# A minibinder against adenosylmethionine decarboxylase

The target is adenosylmethionine decarboxylase from Actinomycetota.

Target sequence: MRLYAMDAWVRRPAVLTDVGTLRTSMYAAAEAGGATVVGEEFFVFPNGAVTGVLVLAQSHLSIHTWPELSLANVDLLSYGELRGDVVLRVLEERLDVERMNVTCIERAVG

Starting binder sequence: SKKPASPREIYEFIVRESKRFYREAGYEGDPFMRLIALMEFVDAADEVLLEGLPLEEAKERVSRKAEARLRRIIKALQ

Here is the predicted structure of the unmutated complex.
Amino acid sequence: MRLYAMDAWVRRPAVLTDVGTLRTSMYAAAEAGGATVVGEEFFVFPNGAVTGVLVLAQSHLSIHTWPELSLANVDLLSYGELRGDVVLRVLEERLDVERMNVTCIERAVG
Amino acid sequence: SKKPASPREIYEFIVRESKRFYREAGYEGDPFMRLIALMEFVDAADEVLLEGLPLEEAKERVSRKAEARLRRIIKALQ
């Protein structure tokens, strides 16, 4: 199992308050990586920031946005056949990311 | 089964169980509480998956852990 943590600075911060676009982007990314979505919840805070979680059949994908910083924090667990690199690349393209940092950590599971 | 619960088994369970929790607690119309409930169940699932428990024991442990945290959160919001 791999954990990916992506910090993405986007060119157009308006996307970070658009829960519809964020939701569709996350679904597209998960599906491109080979995941099946089994659950979701999204919430828009009063300042427009969005928190969203997709539960995948064998993992989860989450986003926390900071519109005032033009920043999205994305967390992804990735198992065997799930293409975590593809998931993150689709998000990079759909959110029009200017720069990003990605950390990948291997974790043991039972 | 005595095999460790798989991630699929636990994640499918917690999606259903978080919904059961917030419906019974009266928060179905509250998107913030729906998000918080799912996040606490996901966090509990991640923790319990590291323990390598059989499925039924893992389900019980996840629910107990997540629900205790959610009840504390709900109390703090009152």

All structures and outcomes here are computed rather than measured, and each effect reflects how a predicted interface is rated.

## 1. Y11→L

Replacing Y11 in the binder's first helix with leucine gives a variant that ranks far worse than its parent, the starting design. The tyrosine lies against target V55, Q58, S59 and H60, whereas the variant cannot be placed reliably on the target. Leucine is hydrophobic but lacks the reach and flat face of an aromatic ring, which are probably needed to span this patch. Y11 stays.

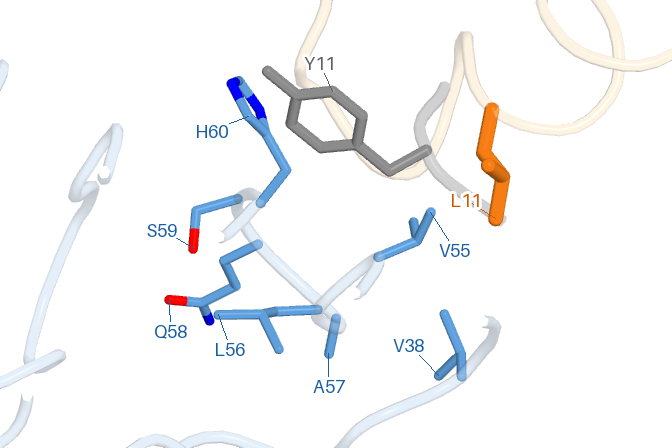
Binder edit Y11→L, with the old side chain in gray, the new one in orange and target residues, including V55, Q58, S59 and H60, in blue. Only one of the repeated predictions is pictured each time, with dashes for its possible hydrogen bonds; a bond that most other predictions lack is treated as absent in the text.

## 2. L38→S

Predicted binding is much weaker when L38, in the binder's second helix, becomes serine. The parent's leucine rests on the target strand residues E40, E41 and V55. Although glutamate ends in a charge, its stem offers carbon surface to a nonpolar neighbour. The variant has no dependable binding geometry, plausibly because a small, polar serine leaves that surface uncovered. The edit is dropped.

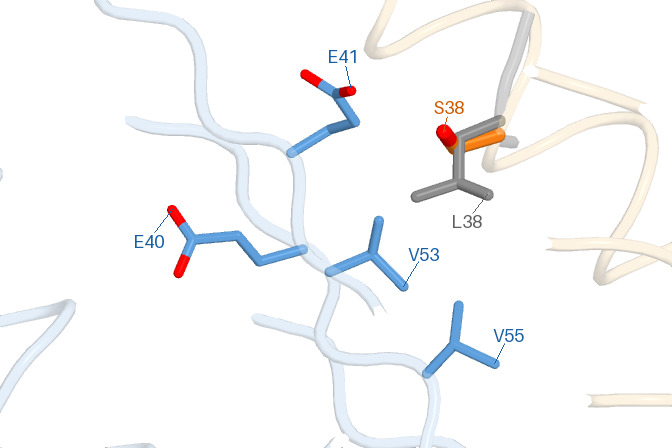
Binder edit L38→S beside target E40, E41, V53 and V55.

## 3. L38→I

With isoleucine at the same binder position, the variant ranks about level with the parent. I38 keeps the contacts with target E41 and V55 and gives up the one with E40. Set beside the serine result, this suggests that hydrophobic bulk matters more here than the exact branching of the side chain. The edit brings no clear gain, so the parent keeps L38.

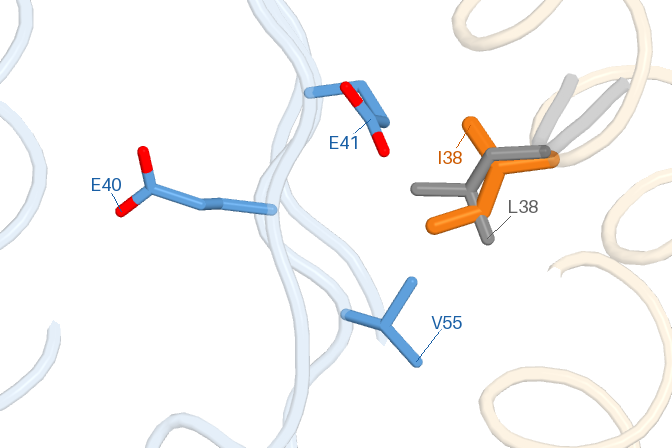
Binder edit L38→I with target E40, E41 and V55.

## 4. D46→E

Lengthening D46 in the binder's second helix to glutamate makes the design rank far worse. The aspartate sits against target H60 and forms a hydrogen bond with it, while the glutamate variant yields no trustworthy model of the complex. Both residues carry the same charge, so the likely difficulty is geometric: an extra methylene makes the side chain longer and more flexible than the site favors. D46 is retained.

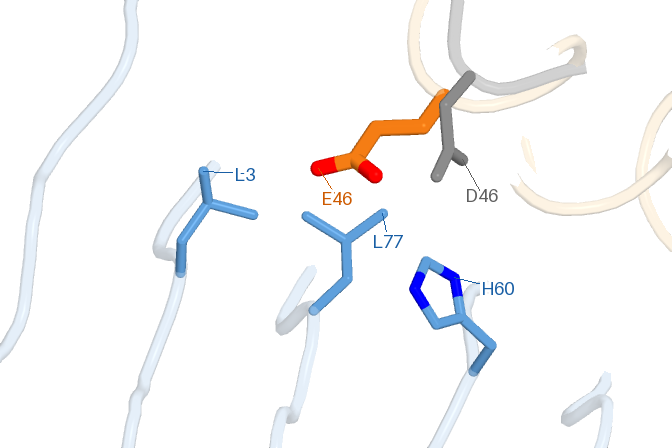
Binder edit D46→E near target L3, H60 and L77.

## 5. R8→L

Leucine in place of R8, in the binder's first helix, sharply weakens predicted binding. In the parent, R8 leans on A57 in a target loop; after the edit, the binder's placement is uncertain. The arginine makes no salt bridge with the target, and its modest contact does not explain so large a loss. The parent is unchanged.

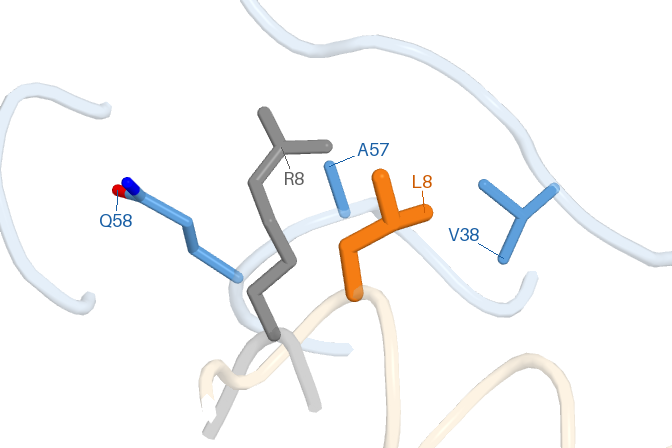
Binder edit R8→L alongside target V38, A57 and Q58.

## 6. F32→W

The variant with tryptophan for F32, near the start of the binder's second helix, ranks far below the parent. F32 meets target F43 and F45 in an aromatic cluster, and with W32 no convincing arrangement of the two proteins emerges. Aromatic character alone therefore seems insufficient, perhaps because the larger indole cannot settle where a phenyl ring does. F32 remains.

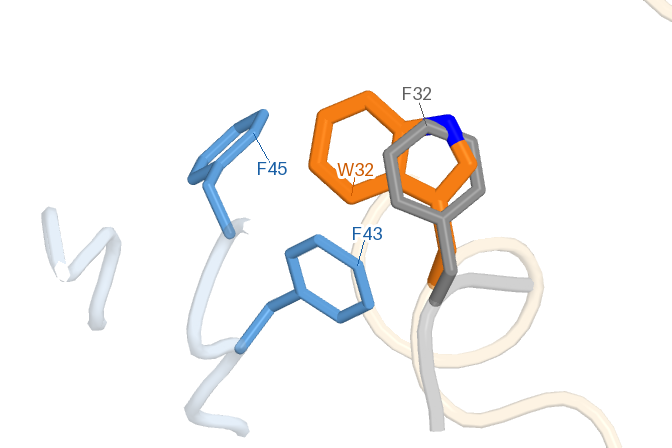
Binder edit F32→W with target F43 and F45.

## 7. P7→A

Changing P7 in the binder's first helix to alanine leaves predicted binding far weaker. The proline ring nestles against the target loop residues Q58 and Y79, but the alanine variant has no well-defined position on the target. Proline supplies a compact nonpolar surface and also restricts the backbone at the start of a helix. Either property could matter, and this edit removes both. It is not kept.

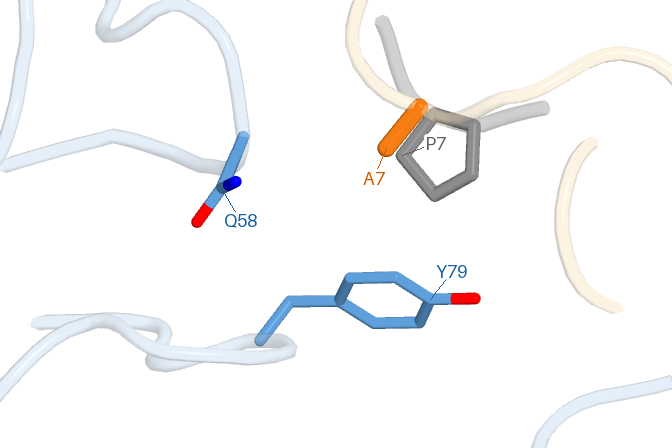
Binder edit P7→A next to target Q58 and Y79.

## 8. V15→N

Asparagine replaces V15 in the binder's first helix, and the design ranks much worse. The valine fits against target V38, G39 and V55, a nonpolar patch where glycine's lack of a side chain allows a close approach. The variant's complex is too uncertain to interpret. A reasonable inference is that this patch suits a compact hydrophobic group and offers an amide little in return for shedding water. V15 stays.

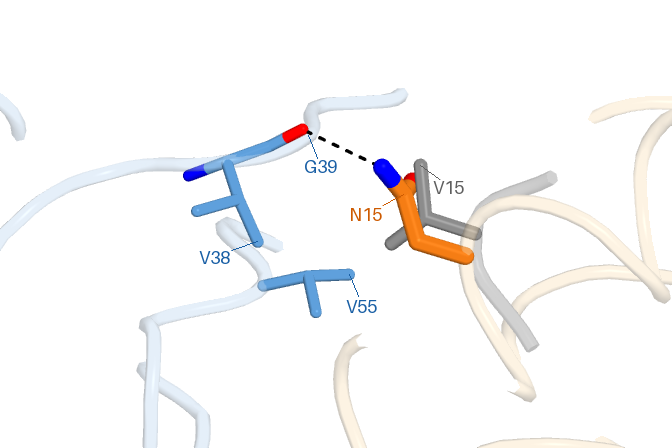
Binder edit V15→N with target V38, G39 and V55.

## 9. L50→D

A large drop in predicted binding follows when L50, in the binder's second helix, becomes aspartate. The leucine only grazes target A108, yet the variant cannot be positioned with confidence. Losing so slight a contact hardly accounts for the result. Aspartate's negative charge or its low preference for helices may be responsible. The edit is discarded.

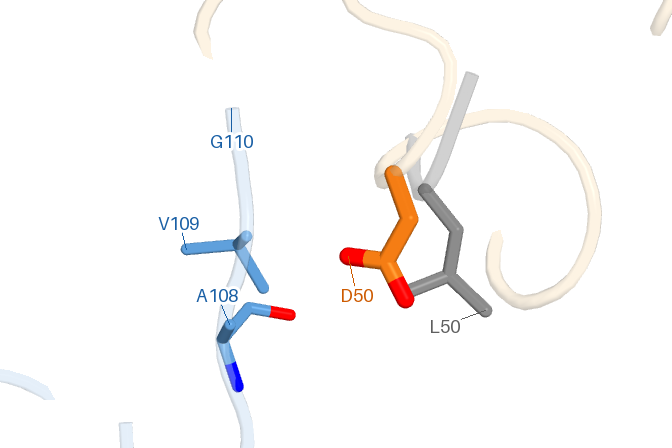
Binder edit L50→D, with the variant laid onto the parent's pose, near target A108, V109 and G110.

## 10. L35→R

Arginine at binder position 35 ranks far worse than the parent's leucine. L35 projects from the second helix onto target E41, F43 and T51. Although arginine could in principle pair with that glutamate, the variant gives no reliable bound structure. The site probably calls for nonpolar packing that a long, charged side chain would disrupt. L35 is kept.

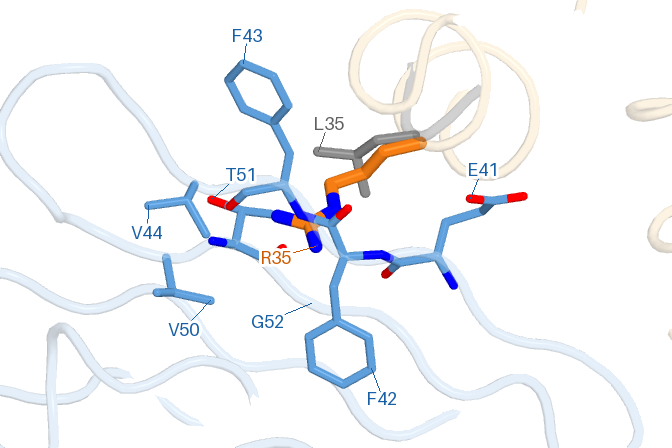
Binder edit L35→R, superimposed on the parent's pose, among target residues including E41, F43 and T51.

## 11. L50→Q

When binder L50 becomes glutamine, predicted binding is stronger. The position stays at the edge of the interface, exchanging a glancing contact with target A108 for an equally light one with target R107. These contacts do not explain the gain. Glutamine is polar, uncharged and comfortable in helices, which may suit this rim better than either leucine or aspartate. The Q50 variant becomes the parent.

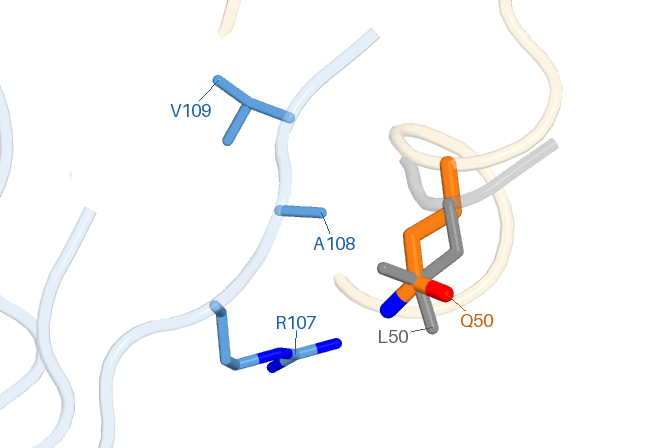
Binder edit L50→Q beside target R107, A108 and V109.

## 12. V42→I

Isoleucine for V42, in the binder's second helix, ranks better than the new parent. Valine reaches only target H60, whereas isoleucine keeps that contact and extends to target V53 and V55. The edit adds one carbon while preserving the branch next to the backbone, and it probably helps by filling spare room over these nonpolar strand residues. I42 is carried forward together with Q50.

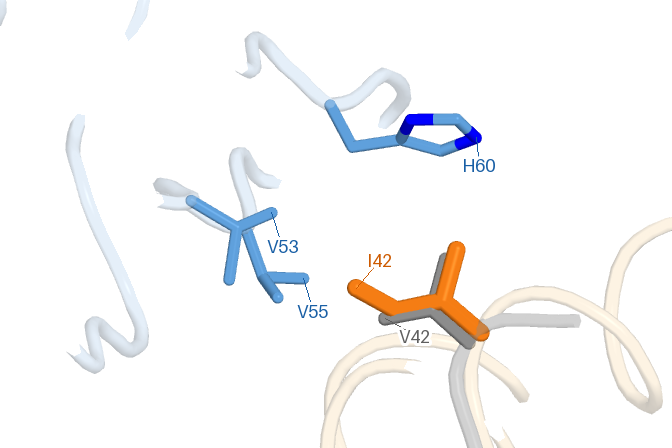
Binder edit V42→I with target V53, V55 and H60.

## 13. D46→E

Binder D46 is changed to glutamate again, now in the parent carrying I42 and Q50, and predicted binding is far weaker. This time the modelled contacts can be compared. E46 still forms a hydrogen bond with target H60 but no longer lies snugly against it. Elsewhere, binder Y11 loses its packing with target H60 and Y79, and binder L49 also parts from target Y79.

The longer side chain appears to preserve the hydrogen bond at the expense of the surrounding fit. A polar contact is thus best judged together with the packing around it. The parent keeps D46.

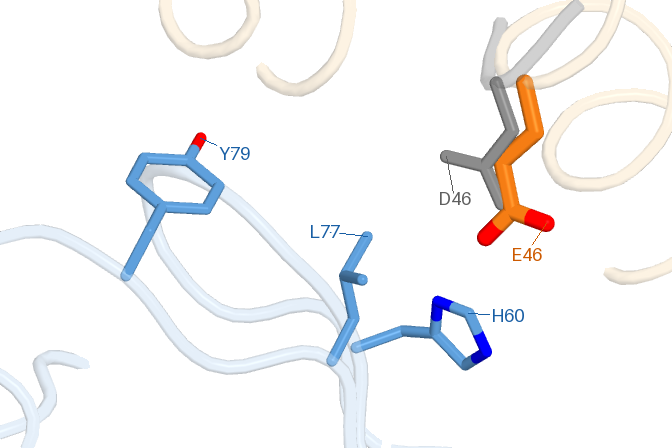
Binder edit D46→E near target H60, L77 and Y79.

## 14. Y27→L

Exchanging Y27 in a binder loop for leucine leaves the ranking essentially unchanged. Neither side chain makes a persistent contact with the target, which probably explains the tolerance. Binder L38 loses its contact with target E40, as position 38 did in the L38→I variant, again without evident cost. The edit is not adopted.

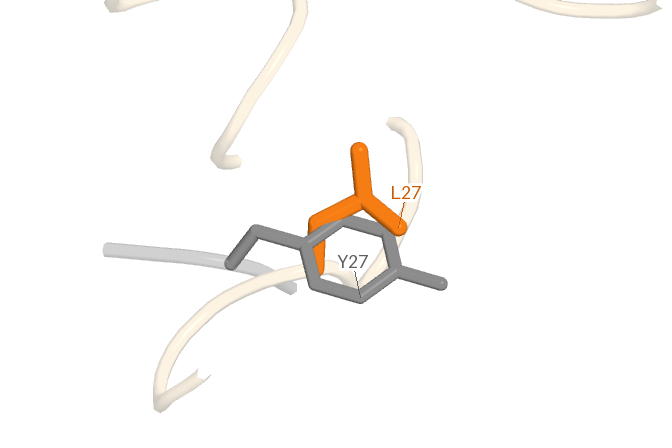
Binder edit Y27→L, with no target residue close enough to be drawn.

## 15. V15→M

With methionine replacing binder V15, the variant ranks far worse. M15 still touches target G39 and V55 but loses target V38. The backbone hydrogen bond between binder R8 and target A57 also disappears, as do the contacts of binder Y11 with target Y79 and binder L38 with target E40.

The longer side chain may shift the way the first helix sits on the target. Taken with the asparagine result, this suggests that position 15 needs to be compact as well as nonpolar. V15 is retained.

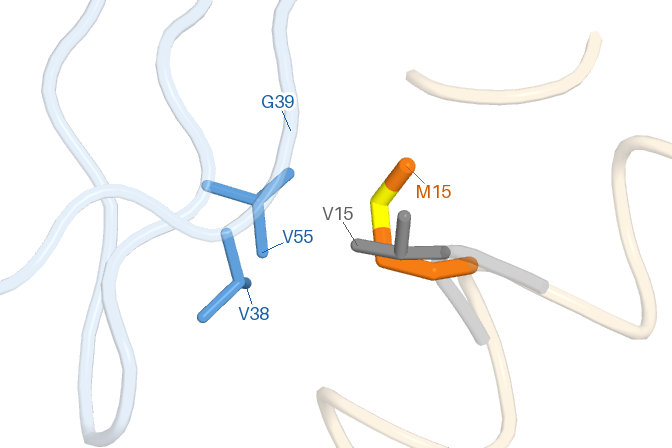
Binder edit V15→M beside target V38, G39 and V55.

## 16. L35→N

Predicted binding falls steeply when binder L35 becomes asparagine. The parent's leucine covers target E41, F43 and T51, while the variant has no credible docked arrangement. Asparagine is neutral and close to leucine in size, so excess length or charge cannot be the only way to upset this position. Loss of hydrophobic packing is the simplest explanation that fits both asparagine and arginine. The parent stands.

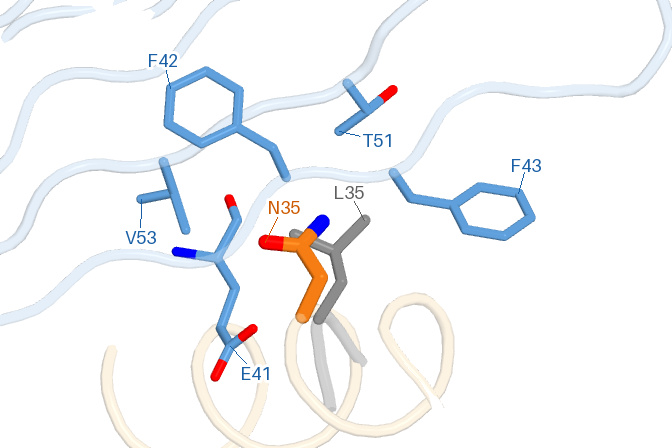
Binder edit L35→N, overlaid on the parent's pose, with target E41, F42, F43, T51 and V53.

## The final design

The best design carries V42→I and L50→Q. It ranks far better than the starting binder, and its interface is predicted with confidence.

Final binder sequence: SKKPASPREIYEFIVRESKRFYREAGYEGDPFMRLIALMEFIDAADEVLQEGLPLEEAKERVSRKAEARLRRIIKALQ

Compared with the start, its model gains hydrogen bonds between binder Y22 and target E41 and between the backbones of binder R8 and target A57. Binder Y11 and L49 now reach target Y79, while binder P7 keeps that residue as a partner but loses target Q58. Target V53 is covered by binder L38 and I42 in place of binder M39. Apart from the contacts of I42 itself, these shifts cannot be assigned to either edit alone.

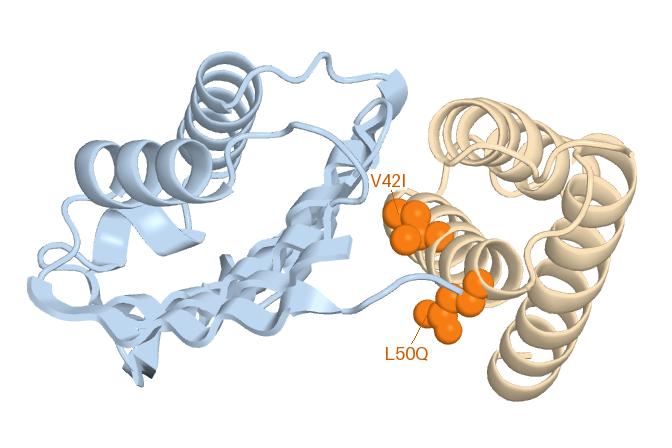
The whole final complex, with the target in pale blue, the binder in pale orange and the edited side chains I42 and Q50 as orange spheres.

## What this target wants from a binder

The predictions favor two helices that lay closely fitted nonpolar side chains across the target's strands. Around target V53, V55 and H60, they favor tyrosine at binder position 11, compact valine at 15, leucine or isoleucine at 38, and isoleucine over valine at 42. Around target F43, they favor phenylalanine at binder position 32 and leucine at 35.

Beside this core, the preferred partner for target H60 is the short aspartate at binder position 46, which provides both a hydrogen bond and close packing. Binder P7 and R8 are best left in place against the target's loops, and glutamine is favored over leucine at the binder's rim position 50. The model also has binder P31 against target F43, and binder R34 and Y22 forming a salt bridge and a hydrogen bond, respectively, with target E41, although no variant tests their importance.

The predictions disfavor polar replacements at binder positions 15, 35 and 38, loss of the rings at 7 and 11, leucine at 8 and aspartate at 50. They also disfavor the seemingly conservative enlargements V15→M, F32→W and D46→E. Among the core edits tried, extra bulk is favored only at binder position 42, where one more carbon reaches further nonpolar surface while keeping the original contact.